Changes to a minibinder against a bacterial thiol-disulfide isomerase

The target was a thiol-disulfide isomerase or thioredoxin from Pseudomonadota.

Target sequence: MKKIKFSYFVIALPLLFASPSFAEHLERASSSCHLTTLDGQPTYDLQELKGKVVYMDFWASWCPPCIKSFPFLNQLEQDLKDEGLHVVGINLDEKVTDAQEFLAKNPVDFSIVADPSKQCAKVFELMAMPTSYLIDRNGNIRHVHQGFRSGESEELRALITQLLKE

Starting minibinder: MSEEFEEWKKYILERLRKAGISEEEIKEIEEKLNKFREKFEKHFELFKQVVDLPPKEILEYLKKILKKLDENPNFLDIFVR

Computed backbone of the complex, before any changes:
């Protein structure tokens, strides 16, 4: 009687709970980050942006360097929206009227939302302004861009175009 | 860090002076920068890029930040360190 018993296991790894480390940034953020319109109405959940490449820009009317990127963001929106780009400006003003007054003087073509609780800034670990987050179609941050210099716009556009093709 | 802030402050104020901003206004700004020294030192990465702006924009930016700090000294606490 010959037996060939392979009682040895390769273990099915219960370490599938590395799932939290594989969770998309947008998915993890959506539990704490509740965006509103500037006047405080509910708006979309961050998870609704999955499937699009997202250019997320944190700004405030008291941050003049933050606003220098707006012509670039308008151009990105106009050029790439139909290819799957979503540009969103997340406002951090404490007074909504400050943001509204600024936008009346500086109209934009991209989405503007607010983070009144500041929980989105906290979840994205915002360290300074201006800061932009480039997020792929799966909801993962692929690039964090601090500051804005006009010489960097071509490099950012090339990266966005690459992510759109994935 | 206090050494970086003092160098930054001196540089900024001299740029404003060379741009023709009055000594009276420069003194007022310097006094407020000193008043909120700890906030500027804690958040120095936010402010170091200001040196790249034209002097009129530096002035406007600083005046807005200092007004915000007068109204709410903790408004910069949204930034993670």
């Amino acid at each position: 009687m010959k037996k060939i018993k392979f009682s040895y296991f390769v273990i099915a790894l219960p370490l599938l709970f590395a799932s939290p480390s594989f969770a998309e940034h947008l998915e993890r953020a959506s539990s704490s980050c509740h965006l509103t319109t500037l006047d405080g109405q509910p708006t979309y959940d961050l998870q609704e942006l999955k499937g699009k490449v997202v250019y997320m820009d944190f700004w405030a009317s008291w941050c003049p360097p933050c606003i220098k990127s707006f012509p670039f963001l308008n151009q990105l929106e106009q050029d790439l929206k139909d290819e799957g780009l979503h540009v969103v400006g997340i406002n951090l003003d404490e007074k909504v009227t400050d943001a509204q007054e600024f936008l009346a003087k500086n109209p934009v073509d991209f989405s503007i939302v607010a983070d009144p609780s500041k929980q989105c800034a906290k979840v994205f670990e915002l360290m300074a302004m201006p800061t932009s987050y480039l997020i792929d179609r799966n909801g993962n941050i692929r690039h964090v861009h601090q500051g804005f210099r006009s010489g960097e716009s071509e490099e950012l556009r090339a990266l966005i175009t690459q992510l759109l093709k994935e | 860090m206090s050494e970086e802030f003092e160098e930054w402050k001196k540089y900024i104020l001299e740029r404003l002076r060379k741009a023709g901003i009055s000594e009276e206004e420069i003194k007022e700004i310097e006094e407020k920068l000193n008043k909120f020294r700890e906030k500027f030192e804690k958040h120095f990465e936010l402010f170091k890029q200001v040196v790249d702006l034209p002097p009129k924009e530096i002035l406007e930016y600083l005046k807005k930040i200092l007004k915000k700090l007068d109204e709410n000294p903790n408004f910069l606490d949204i930034f993670v360190r």

All structures and all shifts in binding described here came from computation, not from experiment.

The first variant, p.Ile65Val + p.Phe75Gln + p.Leu76Gln + p.Ile78Lys, was predicted to bind much more weakly than the starting design, which remained the current lead. Binder Ile65 and Phe75 had rested against target Trp62, Leu76 had grazed it, and Ile78 had touched target Leu92 and Lys118. The variant could not be placed with confidence, perhaps because so much hydrophobic surface had turned polar.

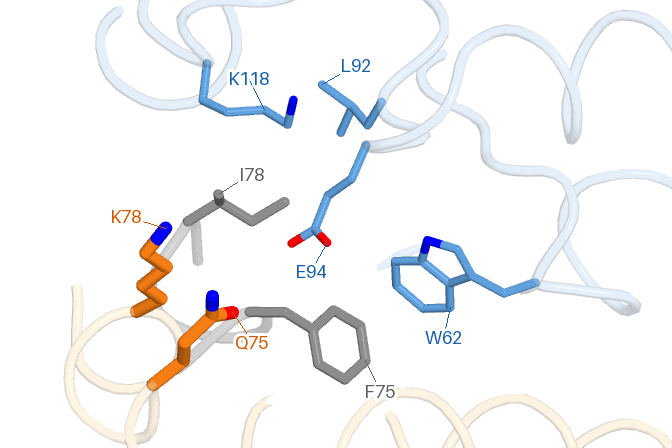
The p.Ile78Lys and p.Phe75Gln changes, overlaid on the earlier pose near target Trp62, Leu92 and Lys118, with old side chains gray, new ones orange and target residues blue. Only one of the repeated predictions is pictured each time, with dashes for its possible hydrogen bonds; the text follows the consensus of the predictions, so the two can differ.

The combination p.Leu46Trp + p.Gln49Ser + p.Phe75Val was predicted to weaken binding and was dropped. Binder Leu46 had lain against target Ala128 and Met129, Gln49 had brushed target Gly147, and Phe75 had met Trp62. No reliable pose emerged, but tryptophan may have been too bulky at position 46, or valine too short at 75.

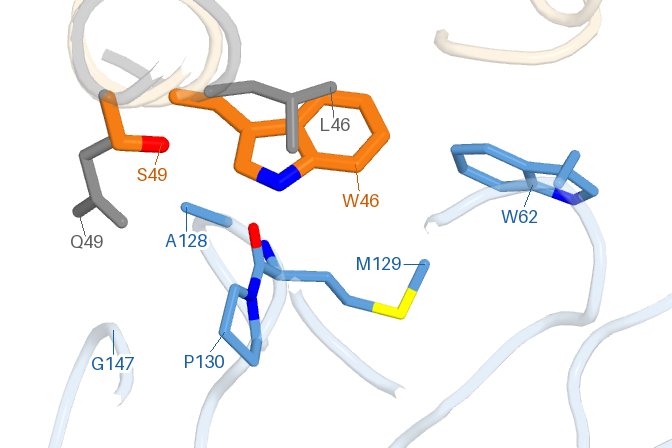
The p.Leu46Trp and p.Gln49Ser changes, overlaid on the earlier pose near target Ala128, Met129 and Gly147.

With p.Glu57Trp + p.Tyr61Val + p.Phe75Lys + p.Ile78Ala, predicted binding was far weaker, and the starting design stayed. Binder Glu57 had formed a salt bridge with target Lys68, while Tyr61 had covered target Trp62, Pro64 and Pro65. The new arrangement was uncertain. Removing that acid and ring, along with hydrophobic side chains at 75 and 78, probably stripped away several supports at once.

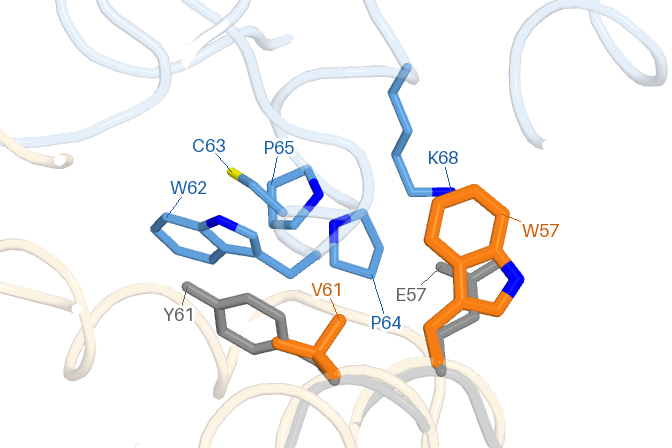
The p.Tyr61Val and p.Glu57Trp changes, overlaid on the earlier pose near target Trp62, Pro64, Pro65 and Lys68.

Next, p.Lys64Val + p.Phe79Trp + p.Val80Ala was predicted to bind more weakly and was set aside. Binder Phe79 had nestled among target Trp62, Leu126, Met127, Ala128 and Met129, with Lys64 against Trp62 and Val80 against target Glu125. A larger ring might not fit such a closely surrounded site, though the variant gave no dependable pose to check.

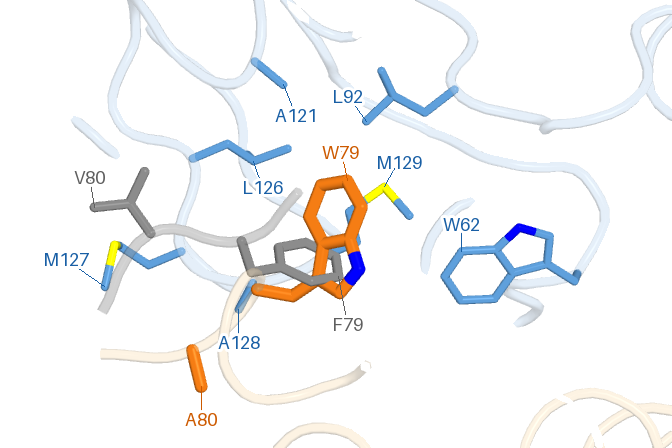
The p.Phe79Trp and p.Val80Ala changes near target Trp62, Leu126, Met127 and Met129.

The variant p.Gln49His + p.Glu57Gln + p.Ile78Lys + p.Val80Pro was predicted to weaken binding, leaving the current lead in place. Its pose was unresolved, but the chemistry suggested liabilities. Glutamine lacks the charge that had paired binder Glu57 with target Lys68, and a lysine at 78 would face target Lys118. Proline, having no amide hydrogen, could also disturb the backbone hydrogen bonding between binder residue 80 and target Leu126.

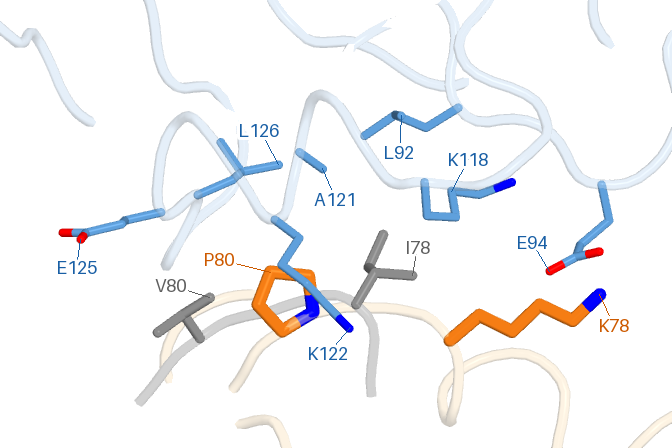
The p.Val80Pro and p.Ile78Lys changes near target Leu92, Lys118, Glu125 and Leu126.

The pair p.Asp52Arg + p.Val80Lys was predicted to strengthen binding, and this variant became the current lead. Binder Lys80 kept the valine's contact with target Glu125 and its backbone hydrogen bond to Leu126, and added a salt bridge to Glu125. Binder Asp52 had made no lasting contact, whereas Arg52 sat near the like charge of target Arg149. The salt bridge was therefore the more plausible benefit, although neither change was tried alone.

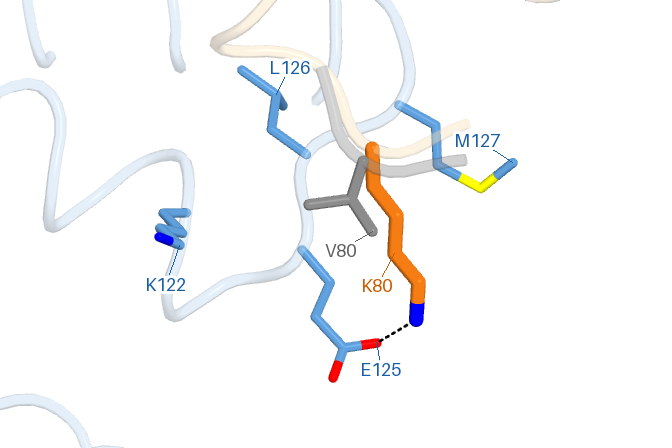
The p.Val80Lys change beside target Glu125 and Leu126.

For p.Glu57Asp + p.Ile65Val + p.Phe79Tyr + p.Lys80Arg, the prediction was much weaker binding than the current lead, which was kept. Both charges were preserved, but the side chains reaching for target Lys68 and Glu125 changed shape. Valine offered target Trp62 less surface, and tyrosine brought a hydroxyl to Phe79's largely nonpolar site. Without a trustworthy pose, these effects could not be separated.

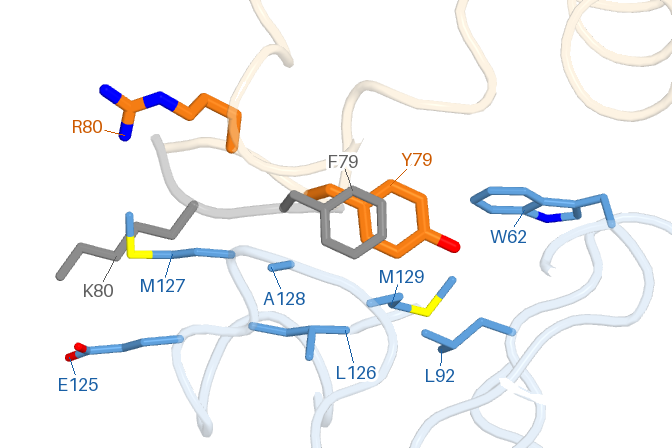
The p.Phe79Tyr and p.Lys80Arg changes near target Trp62, Glu125, Leu126 and Met129.

The set p.Ile12Thr + p.Leu46Phe + p.Ile78Val was predicted to bind far more tightly, and all three changes entered the current lead. Binder Leu46 had by then touched only target Ala128, but Phe46 reached Trp62 as well. Val78 kept target Lys118 while losing Leu92, and position 12 made no stable contact before or after. Binder Tyr61 also gained a hydrogen bond to the backbone of target Met129. The added ring and a slight reseating of the binder may both have contributed.

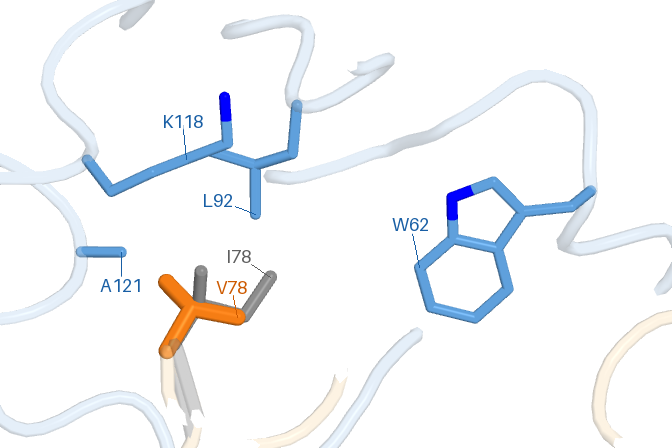
The p.Ile78Val change near target Trp62, Leu92 and Lys118.

The changes p.Glu60Asp + p.Asn72Ser + p.Phe75Ala + p.Phe79Tyr were predicted to weaken binding greatly and were discarded. Binder Glu60 had leaned on target Pro64, Asn72 had hydrogen bonded to target Glu94, and Phe75 had bordered Trp62. No convincing complex was modelled. Shortening all three while adding a hydroxyl at 79 may have left too little to hold the binder in place.

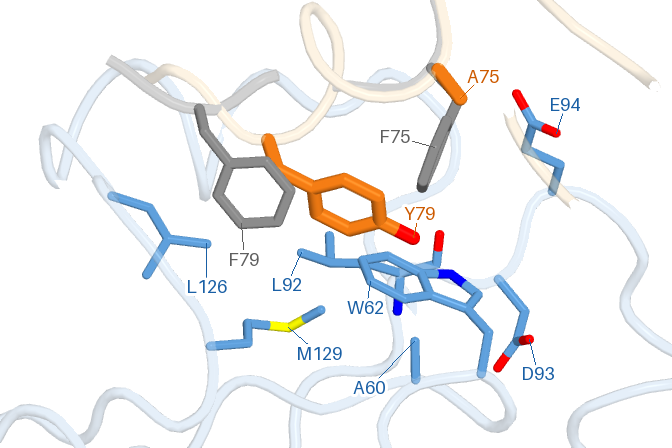
The p.Phe79Tyr and p.Phe75Ala changes, overlaid on the earlier pose near target Trp62, Glu94, Leu126 and Met129.

Predicted binding was much weaker for p.Tyr61Leu + p.Asn72Thr + p.Phe79Tyr + p.Lys80Ser, so the current lead stood. Binder Tyr61 had spanned target Trp62, Cys63, Pro64 and Pro65 and bonded to the Met129 backbone. Leucine has no hydroxyl for such a bond, and serine at 80 cannot form a salt bridge with target Glu125. Both were plausible costs, but the pose was too uncertain to confirm them.

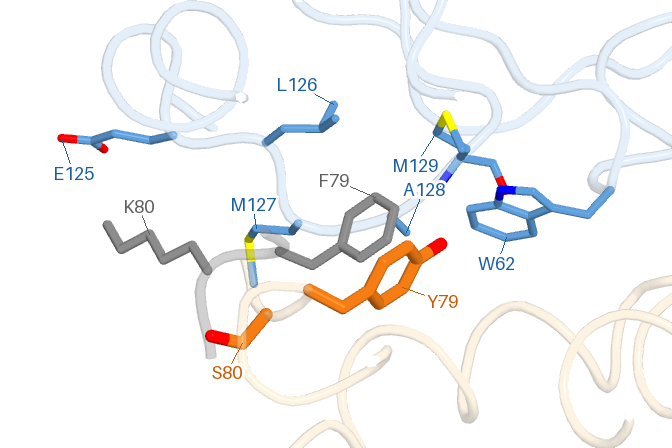
The p.Phe79Tyr and p.Lys80Ser changes, overlaid on the earlier pose near target Trp62, Glu125 and Leu126.

The variant p.Leu53Ile + p.Glu60Gln + p.Phe75Leu + p.Val78Leu was predicted to bind far more weakly and was not kept. Binder positions 53 and 60 lost hold of target Pro65 and Pro64, respectively. Leu75 still met target Trp62, and Leu78 moved there from Lys118. Binder Tyr61, though unchanged, lost Trp62, Cys63 and its hydrogen bond to Met129. New contacts, including a salt bridge from binder Lys68 to target Asp98, apparently did not compensate.

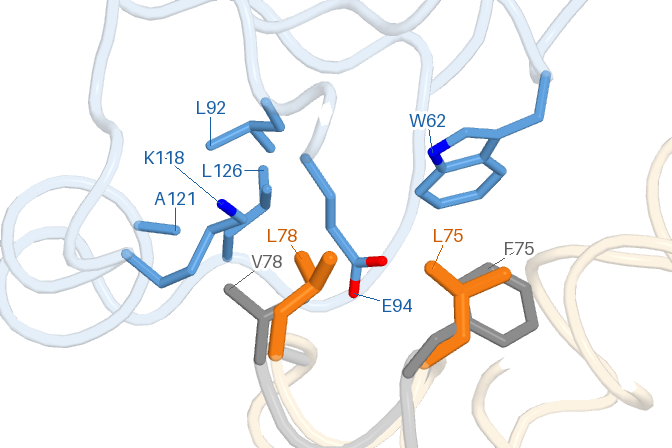
The p.Val78Leu and p.Phe75Leu changes near target Trp62, Leu92 and Lys118.

With p.Leu16Phe + p.Ile29Val + p.Phe75Met, binding was predicted to weaken sharply, and the current lead was retained. Of the three binder residues, only Phe75 had consistently touched the target, at Trp62, and the variant had no credible pose. The contacts did not settle the cause. Changes at 16 and 29, in the first two helices, could have disturbed the binder's own fold.

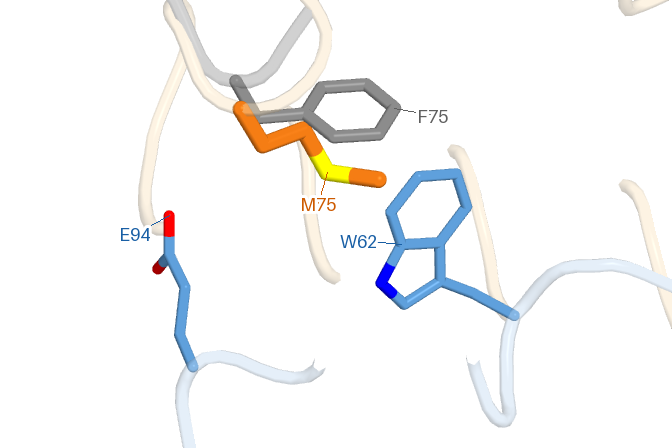
The p.Phe75Met change near target Trp62 and Glu94.

The combination p.Glu45Ala + p.Glu57Asp + p.Glu60Asn + p.Phe79Tyr was predicted to weaken binding substantially and was dropped. Binder Asp57 kept the salt bridge to target Lys68, but Ala45 and Asn60 only grazed target Met127 and Pro64, where the glutamates had packed. Tyr79 kept Leu126 but left Trp62, Met127, Ala128 and Met129 for target Leu92 and Ala121, suggesting that its hydroxyl suited the original site poorly. Binder Tyr61 lost Trp62 and its bond to Met129, and Asn72 lost its bond to Glu94.

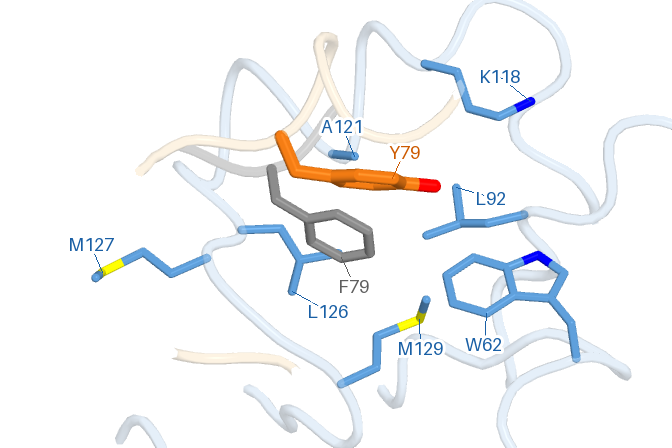
The p.Phe79Tyr change among target Trp62, Leu92, Ala121 and Leu126.

For p.Phe46His + p.Lys68Met + p.Val78Ala + p.Phe79Ile, much weaker binding was predicted, and the current lead held. Binder Phe46, Lys68 and Phe79 had all touched target Trp62, with Lys68 also pairing with target Glu94. The variant's placement was unclear, but exchanging both phenyl rings and trimming Val78 probably eroded the hydrophobic contact.

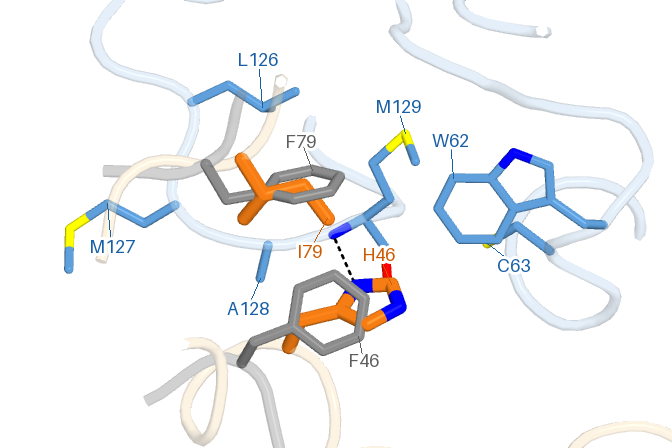
The p.Phe79Ile and p.Phe46His changes near target Trp62, Leu126, Ala128 and Met129.

The changes p.Glu57Ile + p.Ile65Thr + p.Phe75Val + p.Val78Gln were predicted to weaken binding severely and were not carried forward. Isoleucine could not replace binder Glu57's salt bridge to target Lys68. Threonine and valine offered target Trp62 less nonpolar surface, and glutamine made the contact with target Lys118 polar. Any of these might have mattered, since no firm pose was found.

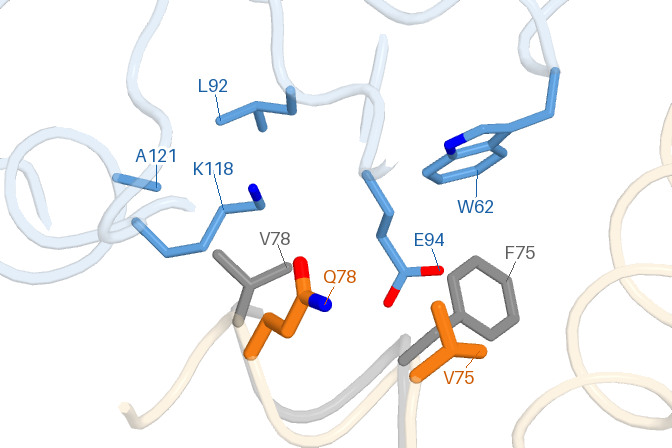
The p.Val78Gln and p.Phe75Val changes, overlaid on the earlier pose near target Trp62, Leu92 and Lys118.

The pair p.Phe75Leu + p.Phe79Arg was predicted to bind much more weakly, leaving the current lead unchanged. The complex could not be modelled reliably. Leucine at 75 had still reached target Trp62 in an earlier variant, so suspicion fell more on Arg79, whose charge would be costly to bury among target Trp62, Leu126 and Met129.

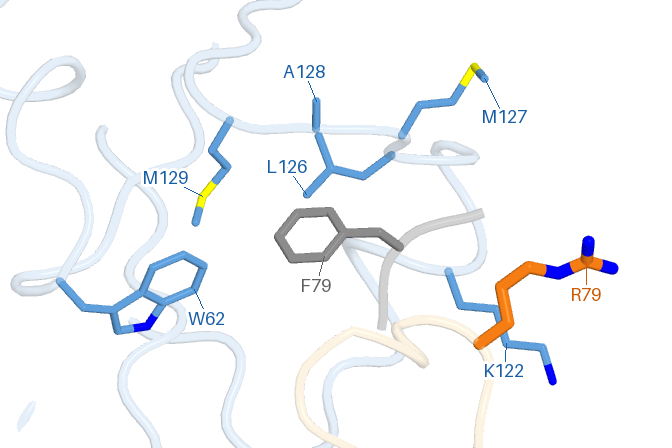
The p.Phe79Arg change, overlaid on the earlier pose near target Trp62, Leu126 and Met129.

With p.Gln49Ser + p.Lys64Ala + p.Lys68Asn + p.Phe75Met, the binder was predicted to bind more tightly, and this variant became the current lead. Binder Ala64, Asn68 and Met75 all still touched target Trp62, and Ala64 also kept Pro64. The salt bridge from position 68 to target Glu94 disappeared, Ser49 only skimmed target Ala128, and binder Glu45 and Phe46 lost Met127 and Trp62, respectively. In return, binder Glu71 paired with target Lys95, Asn72 settled against Glu94, Leu76 against Trp62, and the like-charge encounter between binder Arg52 and target Arg149 ended. The gain may have come from this broad readjustment. Ser49 and Met75 had each appeared in a variant predicted to bind more weakly, so their company evidently mattered.

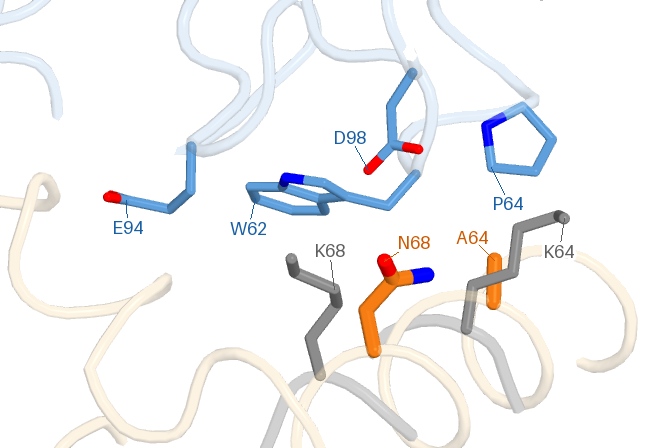
The p.Lys64Ala and p.Lys68Asn changes near target Trp62, Pro64, Glu94 and Asp98.

The set p.Leu53Ile + p.Ile65Phe + p.Phe79Ile was predicted to weaken binding greatly and was set aside. Binder Leu53 had rested on target Pro65, Ile65 on Trp62, and Phe79 on Trp62 and Leu126 through Met129. All three replacements were hydrophobic, yet no secure pose resulted, suggesting that shape mattered as well.

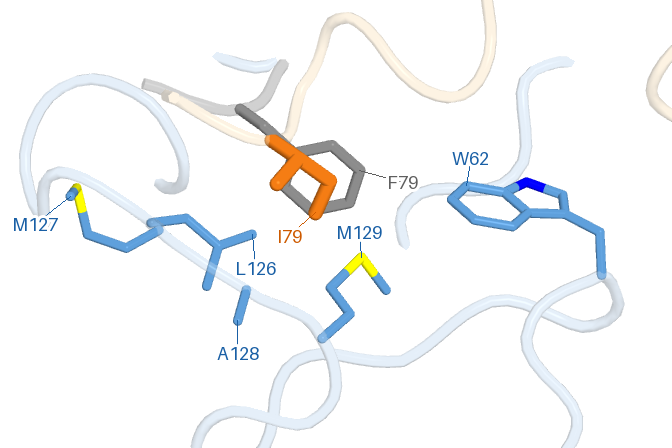
The p.Phe79Ile change near target Trp62, Leu126, Met127 and Met129.

The best design overall carried p.Ile12Thr + p.Leu46Phe + p.Gln49Ser + p.Asp52Arg + p.Lys64Ala + p.Lys68Asn + p.Phe75Met + p.Ile78Val + p.Val80Lys. It was predicted to bind far more tightly than the starting design, with a confidently modelled interface.

Final minibinder: MSEEFEEWKKYTLERLRKAGISEEEIKEIEEKLNKFREKFEKHFEFFKSVVRLPPKEILEYLKAILKNLDENPNMLDVFKR

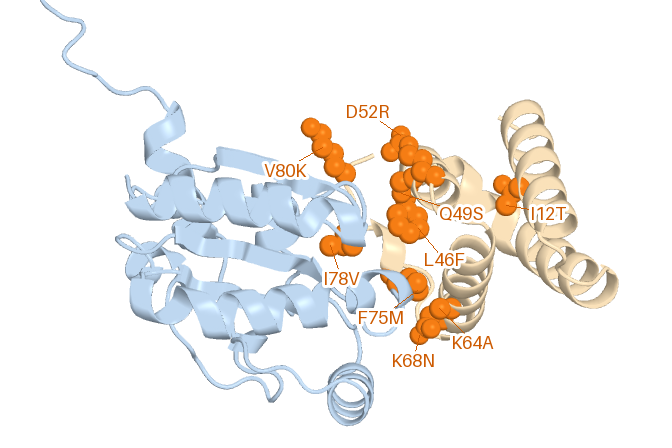
The whole final complex, with the target pale blue, the binder pale orange and side chains that differ from the start as orange spheres.

The predictions favored a binder that surrounded target Trp62, chiefly through Tyr61, Ile65, Met75, Leu76 and Phe79, with Ala64 and Asn68 alongside. Binder Tyr61 supplied a ring against the target's Cys63, Pro64 and Pro65 and a hydrogen bond to the Met129 backbone, while Phe79 bridged Trp62 and the loop from Leu126 to Met129. Every variant replacing Tyr61, Ile65 or Phe79 was predicted to bind more weakly, though always with other changes present. Binder Phe46, Leu53 and Val78 extended the nonpolar contact to target Ala128, Pro65 and the Leu92 and Lys118 patch, respectively.

Around this center, the predictions favored complementary charges: binder Glu57 with target Lys68, Glu71 with Lys95, and Lys80 with Glu125, together with the backbone hydrogen bond from position 80 to Leu126. They also favored keeping binder Glu60 against target Pro64. They argued against polar or very small side chains at binder positions 75 and 78, and against adding bulk, a hydroxyl or a charge at 79.